# Design review: a minibinder for an Intestinimonas HK97 gp10 family phage protein

A phenylalanine projected from a helix near the N-terminus of the target, an HK97 gp10 family phage protein from Intestinimonas, and met both helices of an 88-residue minibinder. All structures here were computed rather than measured, so read every binding outcome as a prediction.

Target sequence: MQTAYLDRNALERLAADFNDLLREYPEWRREMYEEMGRAVLVEVQRGLGNGEAAGWQEAVVGSGGGYAAVRPKKETFTRDGGSGEPYAVGYVTNSIENGHKQEKGRYVPALGKKLVADRVAGKGAYLAARQRAEEIAYQAAERFAKKIQAKLQEG

Starting binder: MRRRRVRFRYRGGGARTIIISWDEDAFSPPSPERIDRDIQRIASKLAEIDRILASGGLSEEDEEEIESLEEEVDEDLEELFEELAAFQ

Backbone model:
């Protein structure tokens, strides 16, 4: 193992780099979680398709910047088509995700069409997005780590 | 093979949620939170070296303490770079 001792000029440069890191790093970490959330949201929306349900989903970063979340929007309801009660979009998203029993020919305002089968298969949009979320997380973390490496190697 | 533990959970109560965070309690997670703590630890040791140098009139004991802190910083830097490389 080589000696780890630094000369004073190297020490001053290292201290300056770490002071810069402390200033810049929190934004890079938040950007990483925003990228993760945005990319996972896109995957959920892709699984849900071109209907209204894709617009009910959101990506947020926790207030402390330690996580991202992708979820149906809170306090958001389906539009009333004039004949039925609005539903919380989270409950409708769960039905779309898991599938449900239905009556053939019944109109469903959230889907904008009549049902043609007695059971709707679940889309699994959140399940599929979860399966890709690890890859997305690694890609975002790699960019984050590279920013730190680049700062420390500028010397 | 580099595999990181990313937590995913679904919430009950009629809403789906994907939470993307890192498991801080695992034995070998180069999590962003761990990287943050390691950066702060190194910065703290560098600041301590600066405080000792700024006191003036360095004793032999002060010089030994600085050398010890510098060795710790180098060890911590090696760890930090290993953690960063785990994302490659």
């Amino acid at each position: 193992m080589q000696t780890a001792y630094l000369d004073r000029n190297a020490l001053e440069r290292l201290a300056a780099d770490f002071n810069d890191l402390l200033r810049e790093y929190p934004e890079w970490r938040r950007e990483m979680y925003e990228e993760m959330g945005r990319a996972v949201l896109v995957e959920v929306q892709r699984g849900l398709g071109n209907g209204e349900a894709a617009g009910w989903q959101e990506a947020v970063v926790g207030s402390g910047g330690g996580y991202a979340a992708v979820r149906p929007k809170k306090e958001t309801f389906t539009r009333d088509g004039g004949s039925g009660e609005p539903y919380a979009v989270g409950y409708v998203t769960n039905s779309i995700e898991n599938g449900h029993k239905q009556e053939k020919g019944r109109y469903v305002p959230a889907l904008g069409k009549k049902l043609v089968a007695d059971r709707v298969a679940g889309k699994g949009a959140y399940l599929a997005a979860r399966q890709r979320a690890e890859e997305i997380a690694y890609q975002a973390a790699e960019r984050f780590a590279k920013k730190i490496q680049a700062k420390l190697q500028e010397g | 093979m580099r595999r990181r533990r990313v937590r995913f959970r679904y919430r009950g109560g009629g809403a789906r949620t994907i939470i993307i965070s890192w498991d801080e309690d695992a034995f070998s997670p180069p999590s962003p939170e761990r990287i943050d703590r390691d950066i702060q630890r190194i910065a703290s040791k560098l600041a301590e070296i600066d405080r000792i140098l700024a006191s003036g009139g360095l004793s032999e004991e002060d010089e030994e303490e600085i050398e010890s802190l510098e060795e710790e910083v180098d060890e911590d830097l090696e760890e930090l770079f290993e953690e960063l490389a785990a994302f490659q």

That phenylalanine, target F18, lay against binder I39, I42, A43 and L46 in helix 1, and L77 and L80 in helix 2. Farther along helix 2, L84 and F87 covered the target's C-terminal helix. A binder strand carrying I18 and I20 made backbone hydrogen bonds with target V70 and A68. Each round applied substitutions to the parent, meaning the best design up to that point.

## Round 1: A15N/A43Y

Against the target, the A15N/A43Y variant was predicted to perform worse than the parent. Binder A15, in a loop, had only grazed target G90 and N94, while A43 in helix 1 had rested on target F18 and L22. The variant could not be placed reliably. A tyrosine ring may have been too bulky for the space alanine occupied, but the asparagine was not tested separately. The starting design remained the parent.

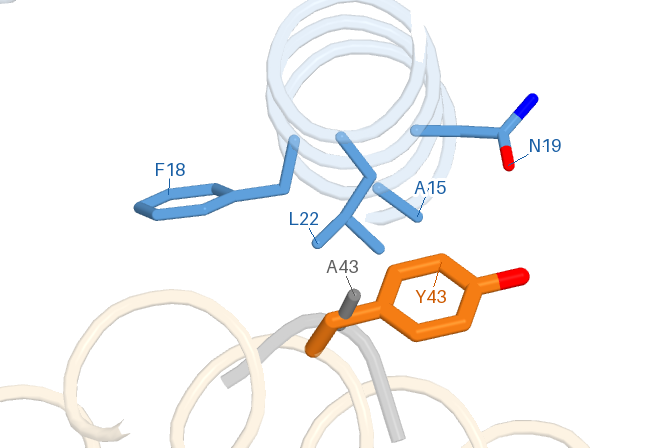
Binder A43Y beside target A15, F18, N19 and L22, with the old side chain gray, the new one orange and target residues blue. Here and below, any dashes link polar atoms that lie close in one sampled model; the text goes by what most predictions agree on, which may be fewer bonds.

## Round 2: E71L

The E71L variant's predicted affinity seemed about the same as the parent's. Neither glutamate nor leucine at this helix 2 position kept a lasting contact with the target, although binder L77 lost touch with target L14. Added hydrophobic surface presumably offered little without a partner to bury it against. The substitution was not kept.

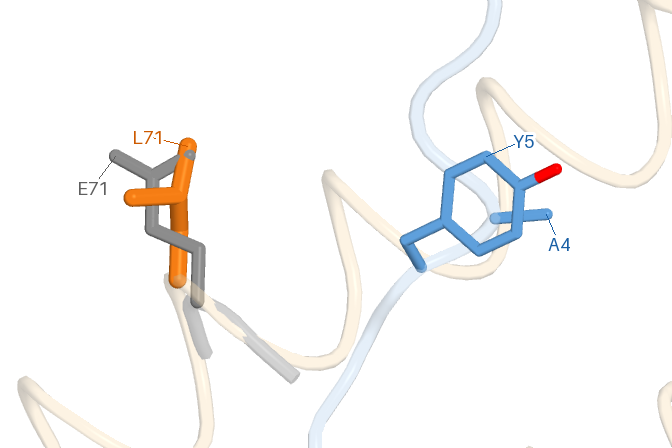
Binder E71L with target A4 and Y5.

## Round 3: L46P/D74F

For modelled complex formation, the consequence of L46P/D74F was a large loss. Binder L46 in helix 1 had nestled among target L14, A15 and F18, and D74 in helix 2 had touched target A4. No dependable binding arrangement emerged afterward. Proline lacks the backbone NH that a helix needs and would also have removed leucine's packing, which made it a plausible cause, though the phenylalanine may have contributed. Both were dropped.

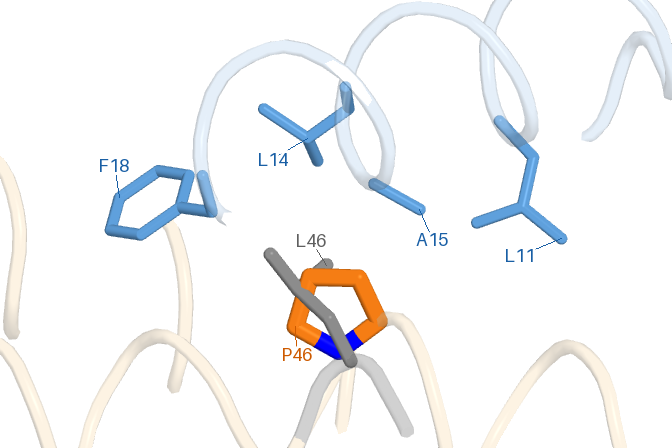
Binder L46P with target L11, L14, A15 and F18.

## Round 4: I42V/A43I/E67F/A85T

Owing to I42V/A43I/E67F/A85T, the complex was predicted to weaken greatly. In helix 1, I42 had leaned on target F18, and A43 on target F18 and L22. Binder E67 and A85 in helix 2 had made no stable contact. The variant's position on the target was uncertain. Shrinking one side chain beside target F18 while enlarging its neighbour may have spoiled a close fit, but no substitution was isolated. The parent stood.

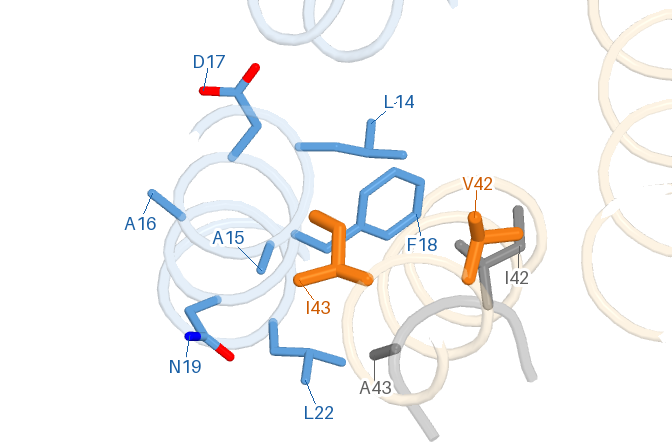
Binder A43I and I42V, laid onto the earlier design's pose, with target L14, A15, F18, N19 and L22.

## Round 5: S21M/D50L

In the S21M/D50L variant, predicted recognition of the target improved over the parent. Binder loop position 21 only brushed target G66 and Y67, whether serine or methionine. In helix 1, D50 had lacked a consistent partner, whereas L50 lay against target E12. Binder I39 and Q40 gained contact with target L22, while binder W22 left target A137 and binder L77 left target L14.

Leucine could cover the aliphatic part of the glutamate without bringing another negative charge near it. That was a reasonable explanation, although this round did not separate the two substitutions. Both were carried into the new parent.

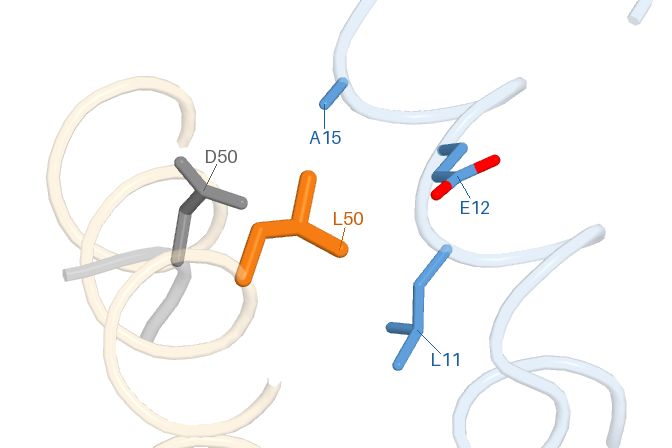
Binder D50L with target L11, E12 and A15.

## Round 6: L53F

With L53F applied to the binder, computed binding stayed roughly flat. In helix 1, L53 had touched target R8, and phenylalanine reached target L11 as well. Binder W22 also gained a hydrogen bond to target Y33. The added contacts brought no evident benefit, and leucine was retained.

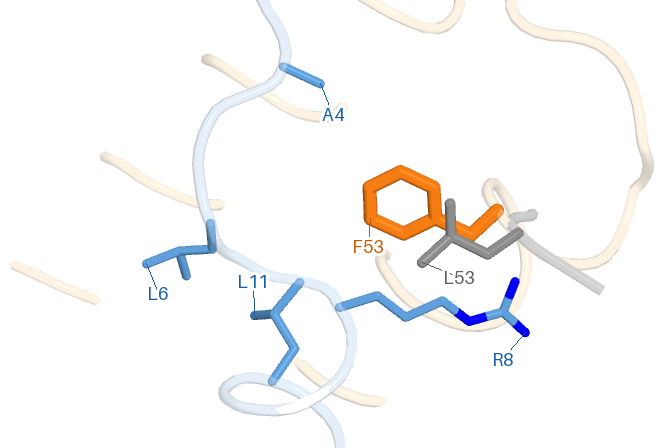
Binder L53F with target A4, L6, R8 and L11.

## Round 7: F81M

The F81M variant performed better than the parent in the predictions. Both side chains at this helix 2 position rested on target L152, so the contacts alone did not explain the gain. Flexible methionine may have settled against the leucine more easily than a rigid ring. F81M joined S21M/D50L in the parent.

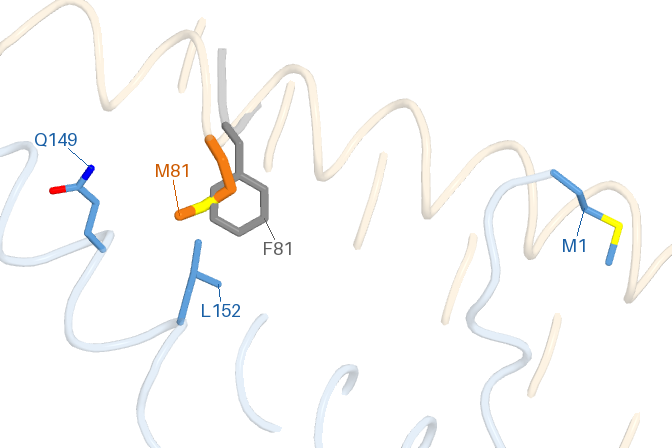
Binder F81M with target M1, Q149 and L152.

## Round 8: E33F/I35L

The modelled affinity of E33F/I35L appeared lower than the parent's. Both positions lay in helix 1. Binder E33 had formed a salt bridge with target R29, and phenylalanine found no lasting partner. Binder position 35 switched from target Y25 to A145 and I148.

Nearby, binder D36 gained a hydrogen bond to target Y25 and a salt bridge with target R29, as binder P32 lost its backbone hydrogen bond to the former and its packing against the latter. Binder I39 reached target I148. This rearrangement perhaps failed to repay the loss of the original charge pair, but either substitution could have been responsible. Neither was kept.

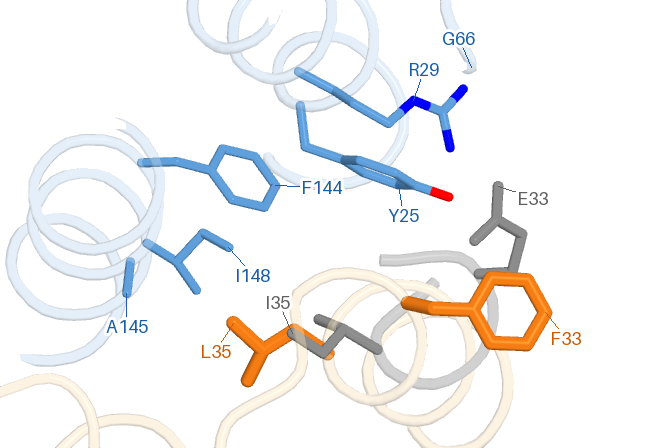
Binder I35L and E33F with target Y25, R29, F144, A145 and I148.

## Round 9: F8M/Y10F

The predicted effect of F8M/Y10F on complex formation was a loss. In the binder's N-terminal loop, F8 had spanned target R130, A133, E134 and A137, of which methionine kept only R130 and A133. Binder Y10 had pressed against target R130, whereas phenylalanine merely skimmed it and target Y126. The broad ring at position 8, the hydroxyl at position 10, or both may have helped seat the loop. The parent was unchanged.

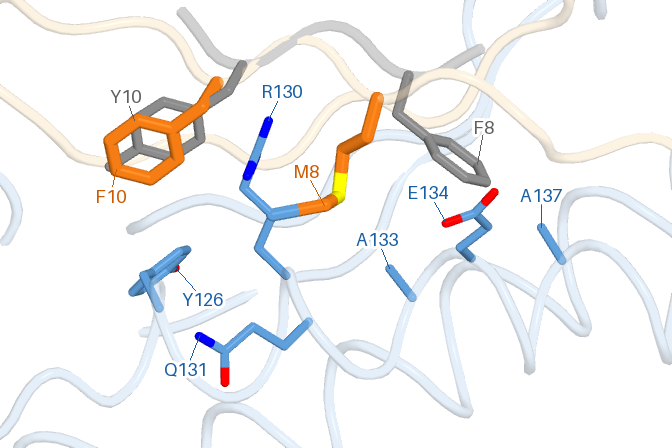
Binder F8M and Y10F with target Y126, R130, A133, E134 and A137.

## Round 10: I19E/L53F

After I19E/L53F, the modelled complex held about as well as before. On the binder strand, I19 had lain against target Y67, while glutamate made only glancing contact with target A68 and A69. In helix 1, F53 kept target R8 and added target A4. Elsewhere, binder E33 gained a hydrogen bond to target Y33, binder V6 and I39 reached target E134 and I148 respectively, and binder A15 left target P72. Since L53F alone had been neutral in an earlier parent, position 19 appeared fairly tolerant. The pair was not adopted.

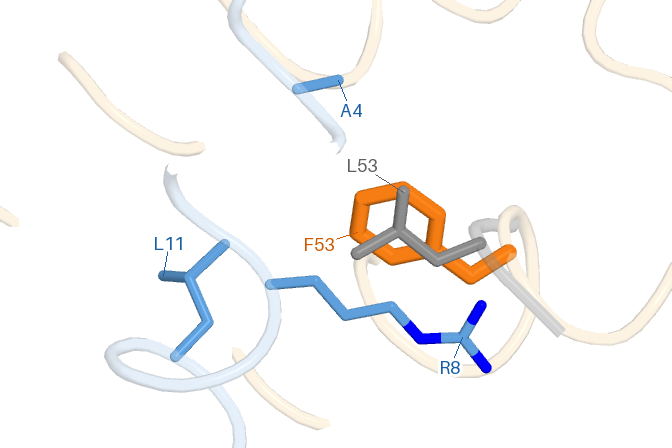
Binder L53F with target A4, R8 and L11.

## Round 11: I20V

In the I20V variant, computed recognition of the target was poorer than in the parent. This strand residue kept its backbone hydrogen bond with target A68 but no longer reached target M36 and V40. Binder L50 gained target L11, and binder A15 lost target P72. Valine suits a strand but is one carbon shorter, which suggested that side-chain reach mattered alongside backbone pairing. Isoleucine stayed.

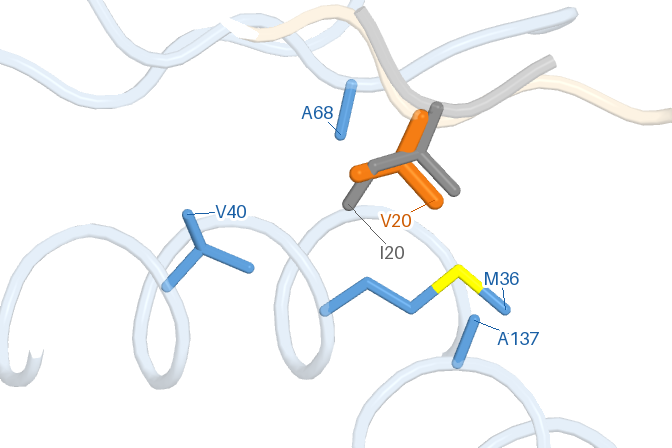
Binder I20V with target M36, V40, A68 and A137.

## Round 12: L84V

When L84V was applied, predicted binding went down. Valine in helix 2 touched target A145, I148 and Q149 just as leucine had, and binder W22 and A43 even gained target Y33 and L22 respectively. The contacts therefore did not account for the decline. Valine may have filled the patch less snugly, and its branching next to the backbone is less favorable in a helix. The parent kept leucine.

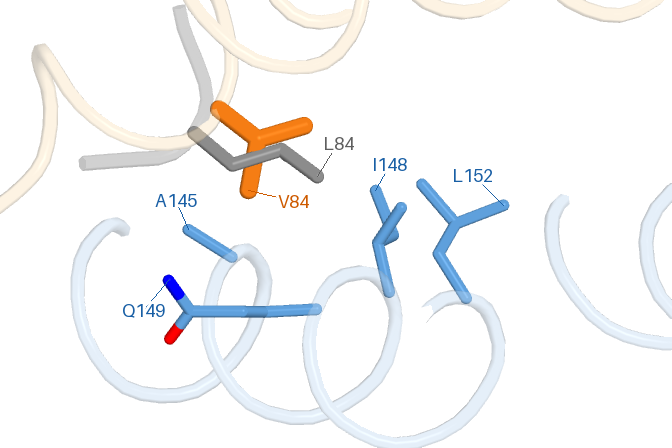
Binder L84V with target A145, I148, Q149 and L152.

## Round 13: R16I/D36R/I39L/Q88E

Against the target, R16I/D36R/I39L/Q88E was predicted to outperform the parent. In the loop before the binder strand, I16 preserved arginine's packing against target E97 and Y126. It lost the hydrogen bond to target N98 but made a backbone hydrogen bond to target N94, also seen in the starting design.

In helix 1, R36 lay on target Y25 as aspartate had, and L39 kept target F18, L21 and L22 while releasing Y25. At the binder's C-terminus, E88 gave up glutamine's contact with target K146 and hydrogen bond to Q149, only grazing target E142 and Q149. Binder I20 gained packing against target A68, while binder P32 and I35 lost target R29 and Y25 respectively.

Isoleucine may have suited the ring of target Y126, and arginine can lie across an aromatic face such as target Y25, but the gain belonged to the set. All four entered the parent.

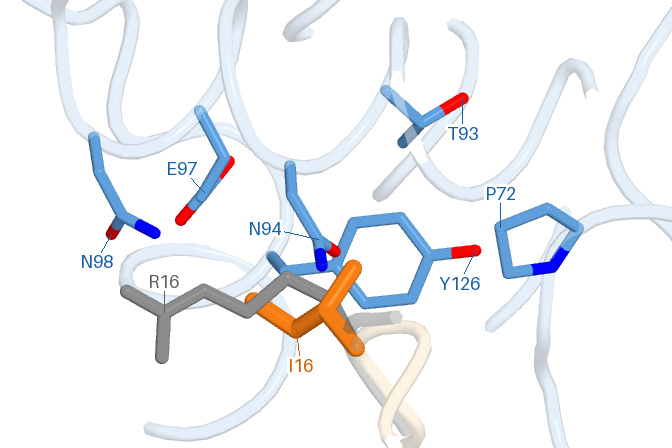
Binder R16I with target P72, T93, N94, E97, N98 and Y126.

## Round 14: L84K

The L84K variant's expected affinity was far lower than the parent's. Lysine lost leucine's hold on target A145, I148 and Q149 and found no steady replacement. Along the same binder helix, L77 and L80 came away from target F18. New contacts, including a hydrogen bond from binder Y10 to target N98, did not compensate. Burying a charge on this largely nonpolar patch was probably too costly. Together with L84V, this pointed to a need for both size and hydrophobicity. Lysine was rejected.

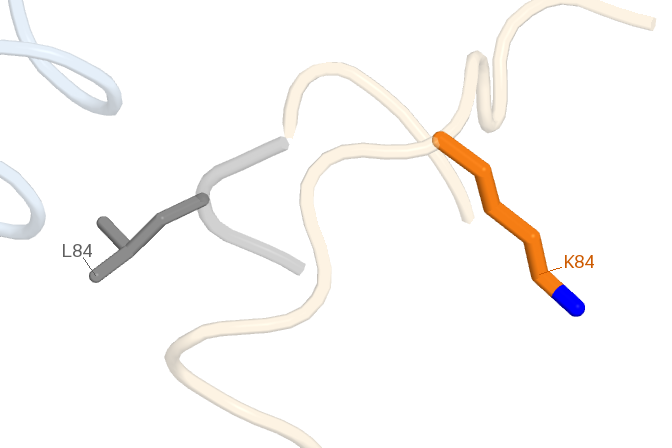
Binder L84K, with the old binder laid onto the new pose and no target residue near enough to draw.

## Round 15: L50E

For L50E, the consequence was a large loss in predicted complex formation. Leucine in helix 1 had rested on target E12, and the variant had no trustworthy placement. Repulsion between the glutamates was a likely reason. The starting design had docked with aspartate here, however, so glutamate's longer reach or the changed background may also have mattered. L50 remained.

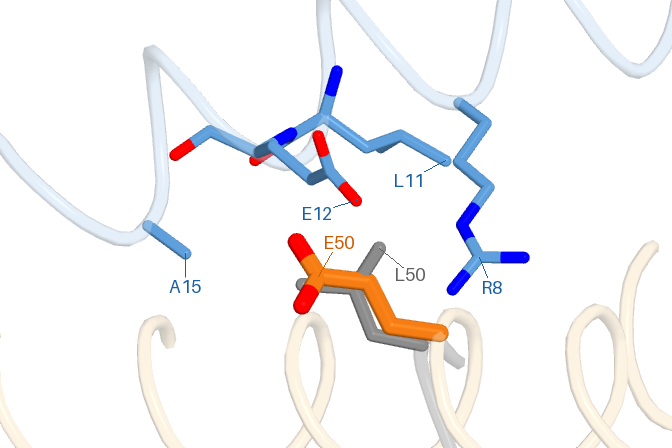
Binder L50E, laid onto the earlier design's pose, with target R8, L11, E12 and A15.

## Round 16: I20L/M21W/W22E/F87H

Owing to I20L/M21W/W22E/F87H, the modelled complex weakened. The binder shifted, and its strand residue 20 lost target V40 and the backbone pairing with A68, instead meeting target M32, Y33 and M36. In the following loop, binder positions 21 and 22 lost target Y67 and A141 respectively. In helix 2, H87 kept target E142 but not A141 or A145.

Binder I16 also left target N94 and E97, while binder R4, R5 and V6 engaged target Y138. Disturbed strand pairing may have driven the decline, but no single substitution could be blamed. None was retained.

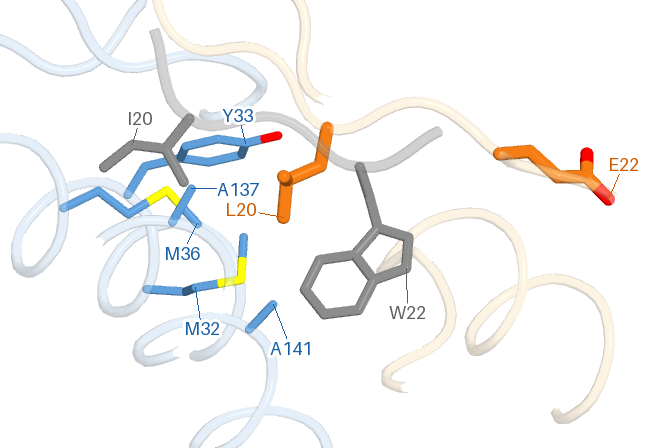
Binder I20L and W22E, with the old binder laid onto the new pose, beside target M32, Y33, M36, A137 and A141.

## Round 17: R11A/I42E/L53V/L80V

In the R11A/I42E/L53V/L80V variant, predicted recognition was far poorer than in the parent. Binder loop position 11 had no regular partner either way. In helix 1, E42 still lay against target F18, and V53 met target L6 and R8, where leucine had only brushed R8 and L11. In helix 2, V80 left target F18 and scarcely reached L152, and binder L77 also lost target F18.

Gains elsewhere, such as binder Y10 against target R130, were insufficient. Placing a carboxylate beside target F18 while withdrawing its hydrophobic cover plausibly did the harm, although the substitutions were not separated. The parent was kept.

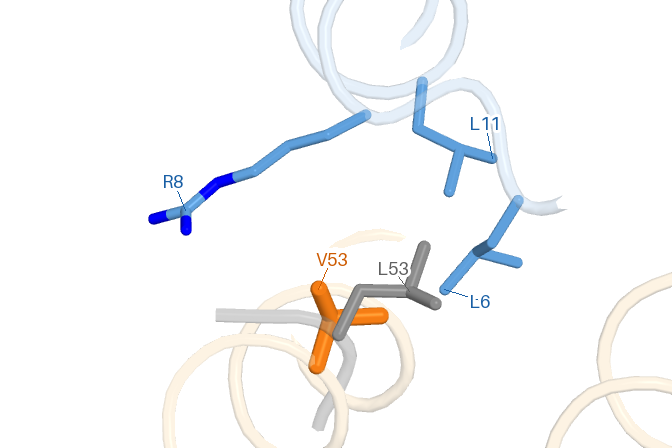
Binder L53V with target L6, R8 and L11.

## Final design: R16I/S21M/D36R/I39L/D50L/F81M/Q88E

The best design was the round 13 variant, which also carried the substitutions from rounds 5 and 7. It was predicted to bind far better than the start, with a confidently modelled interface.

Final binder: MRRRRVRFRYRGGGAITIIIMWDEDAFSPPSPERIRRDLQRIASKLAEILRILASGGLSEEDEEEIESLEEEVDEDLEELMEELAAFE

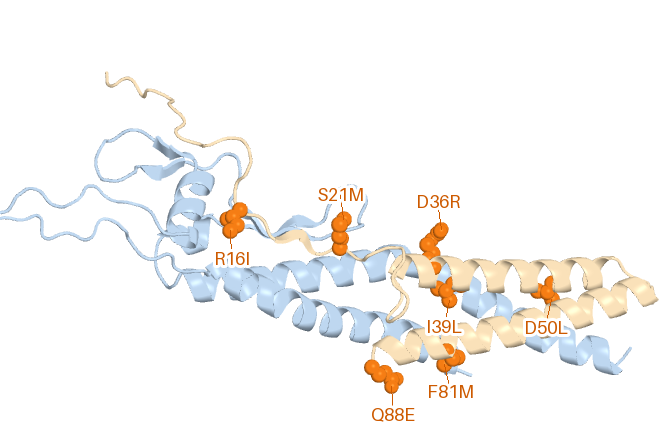
The whole final complex, with the target pale blue, the binder pale orange and side chains that differ from the start as orange spheres.

## What this target wanted from a binder

The predictions favored nonpolar cover around target F18, supplied by binder L39, I42, L77 and L80, with L46 alongside on target L14 and A15. Beside target E12, they preferred leucine to glutamate at binder position 50. On the target's C-terminal helix, they favored leucine over valine or lysine at binder position 84, and methionine over phenylalanine at 81, with binder F87 extending the patch.

They also favored a strand paired with target A68 and V70, carrying hydrophobic I18 and an isoleucine at position 20 to reach target M36 and V40. The best design placed binder I16 against target Y126 and retained the salt bridge from binder E33 to target R29. Binder F8 and Y10 were better kept than jointly replaced, although their placement was less certain: they ended near target F77 and Y91, having started near R130.

The clearest changes to avoid in the predictions were shortening binder positions 20 or 84, lysine at 84 and glutamate at 50. Combined substitutions gave weaker evidence against bulk at 43, proline at 46, charge at 42 and a smaller side chain at 80. Extra hydrophobic surface at 53 or 71 brought no predicted gain.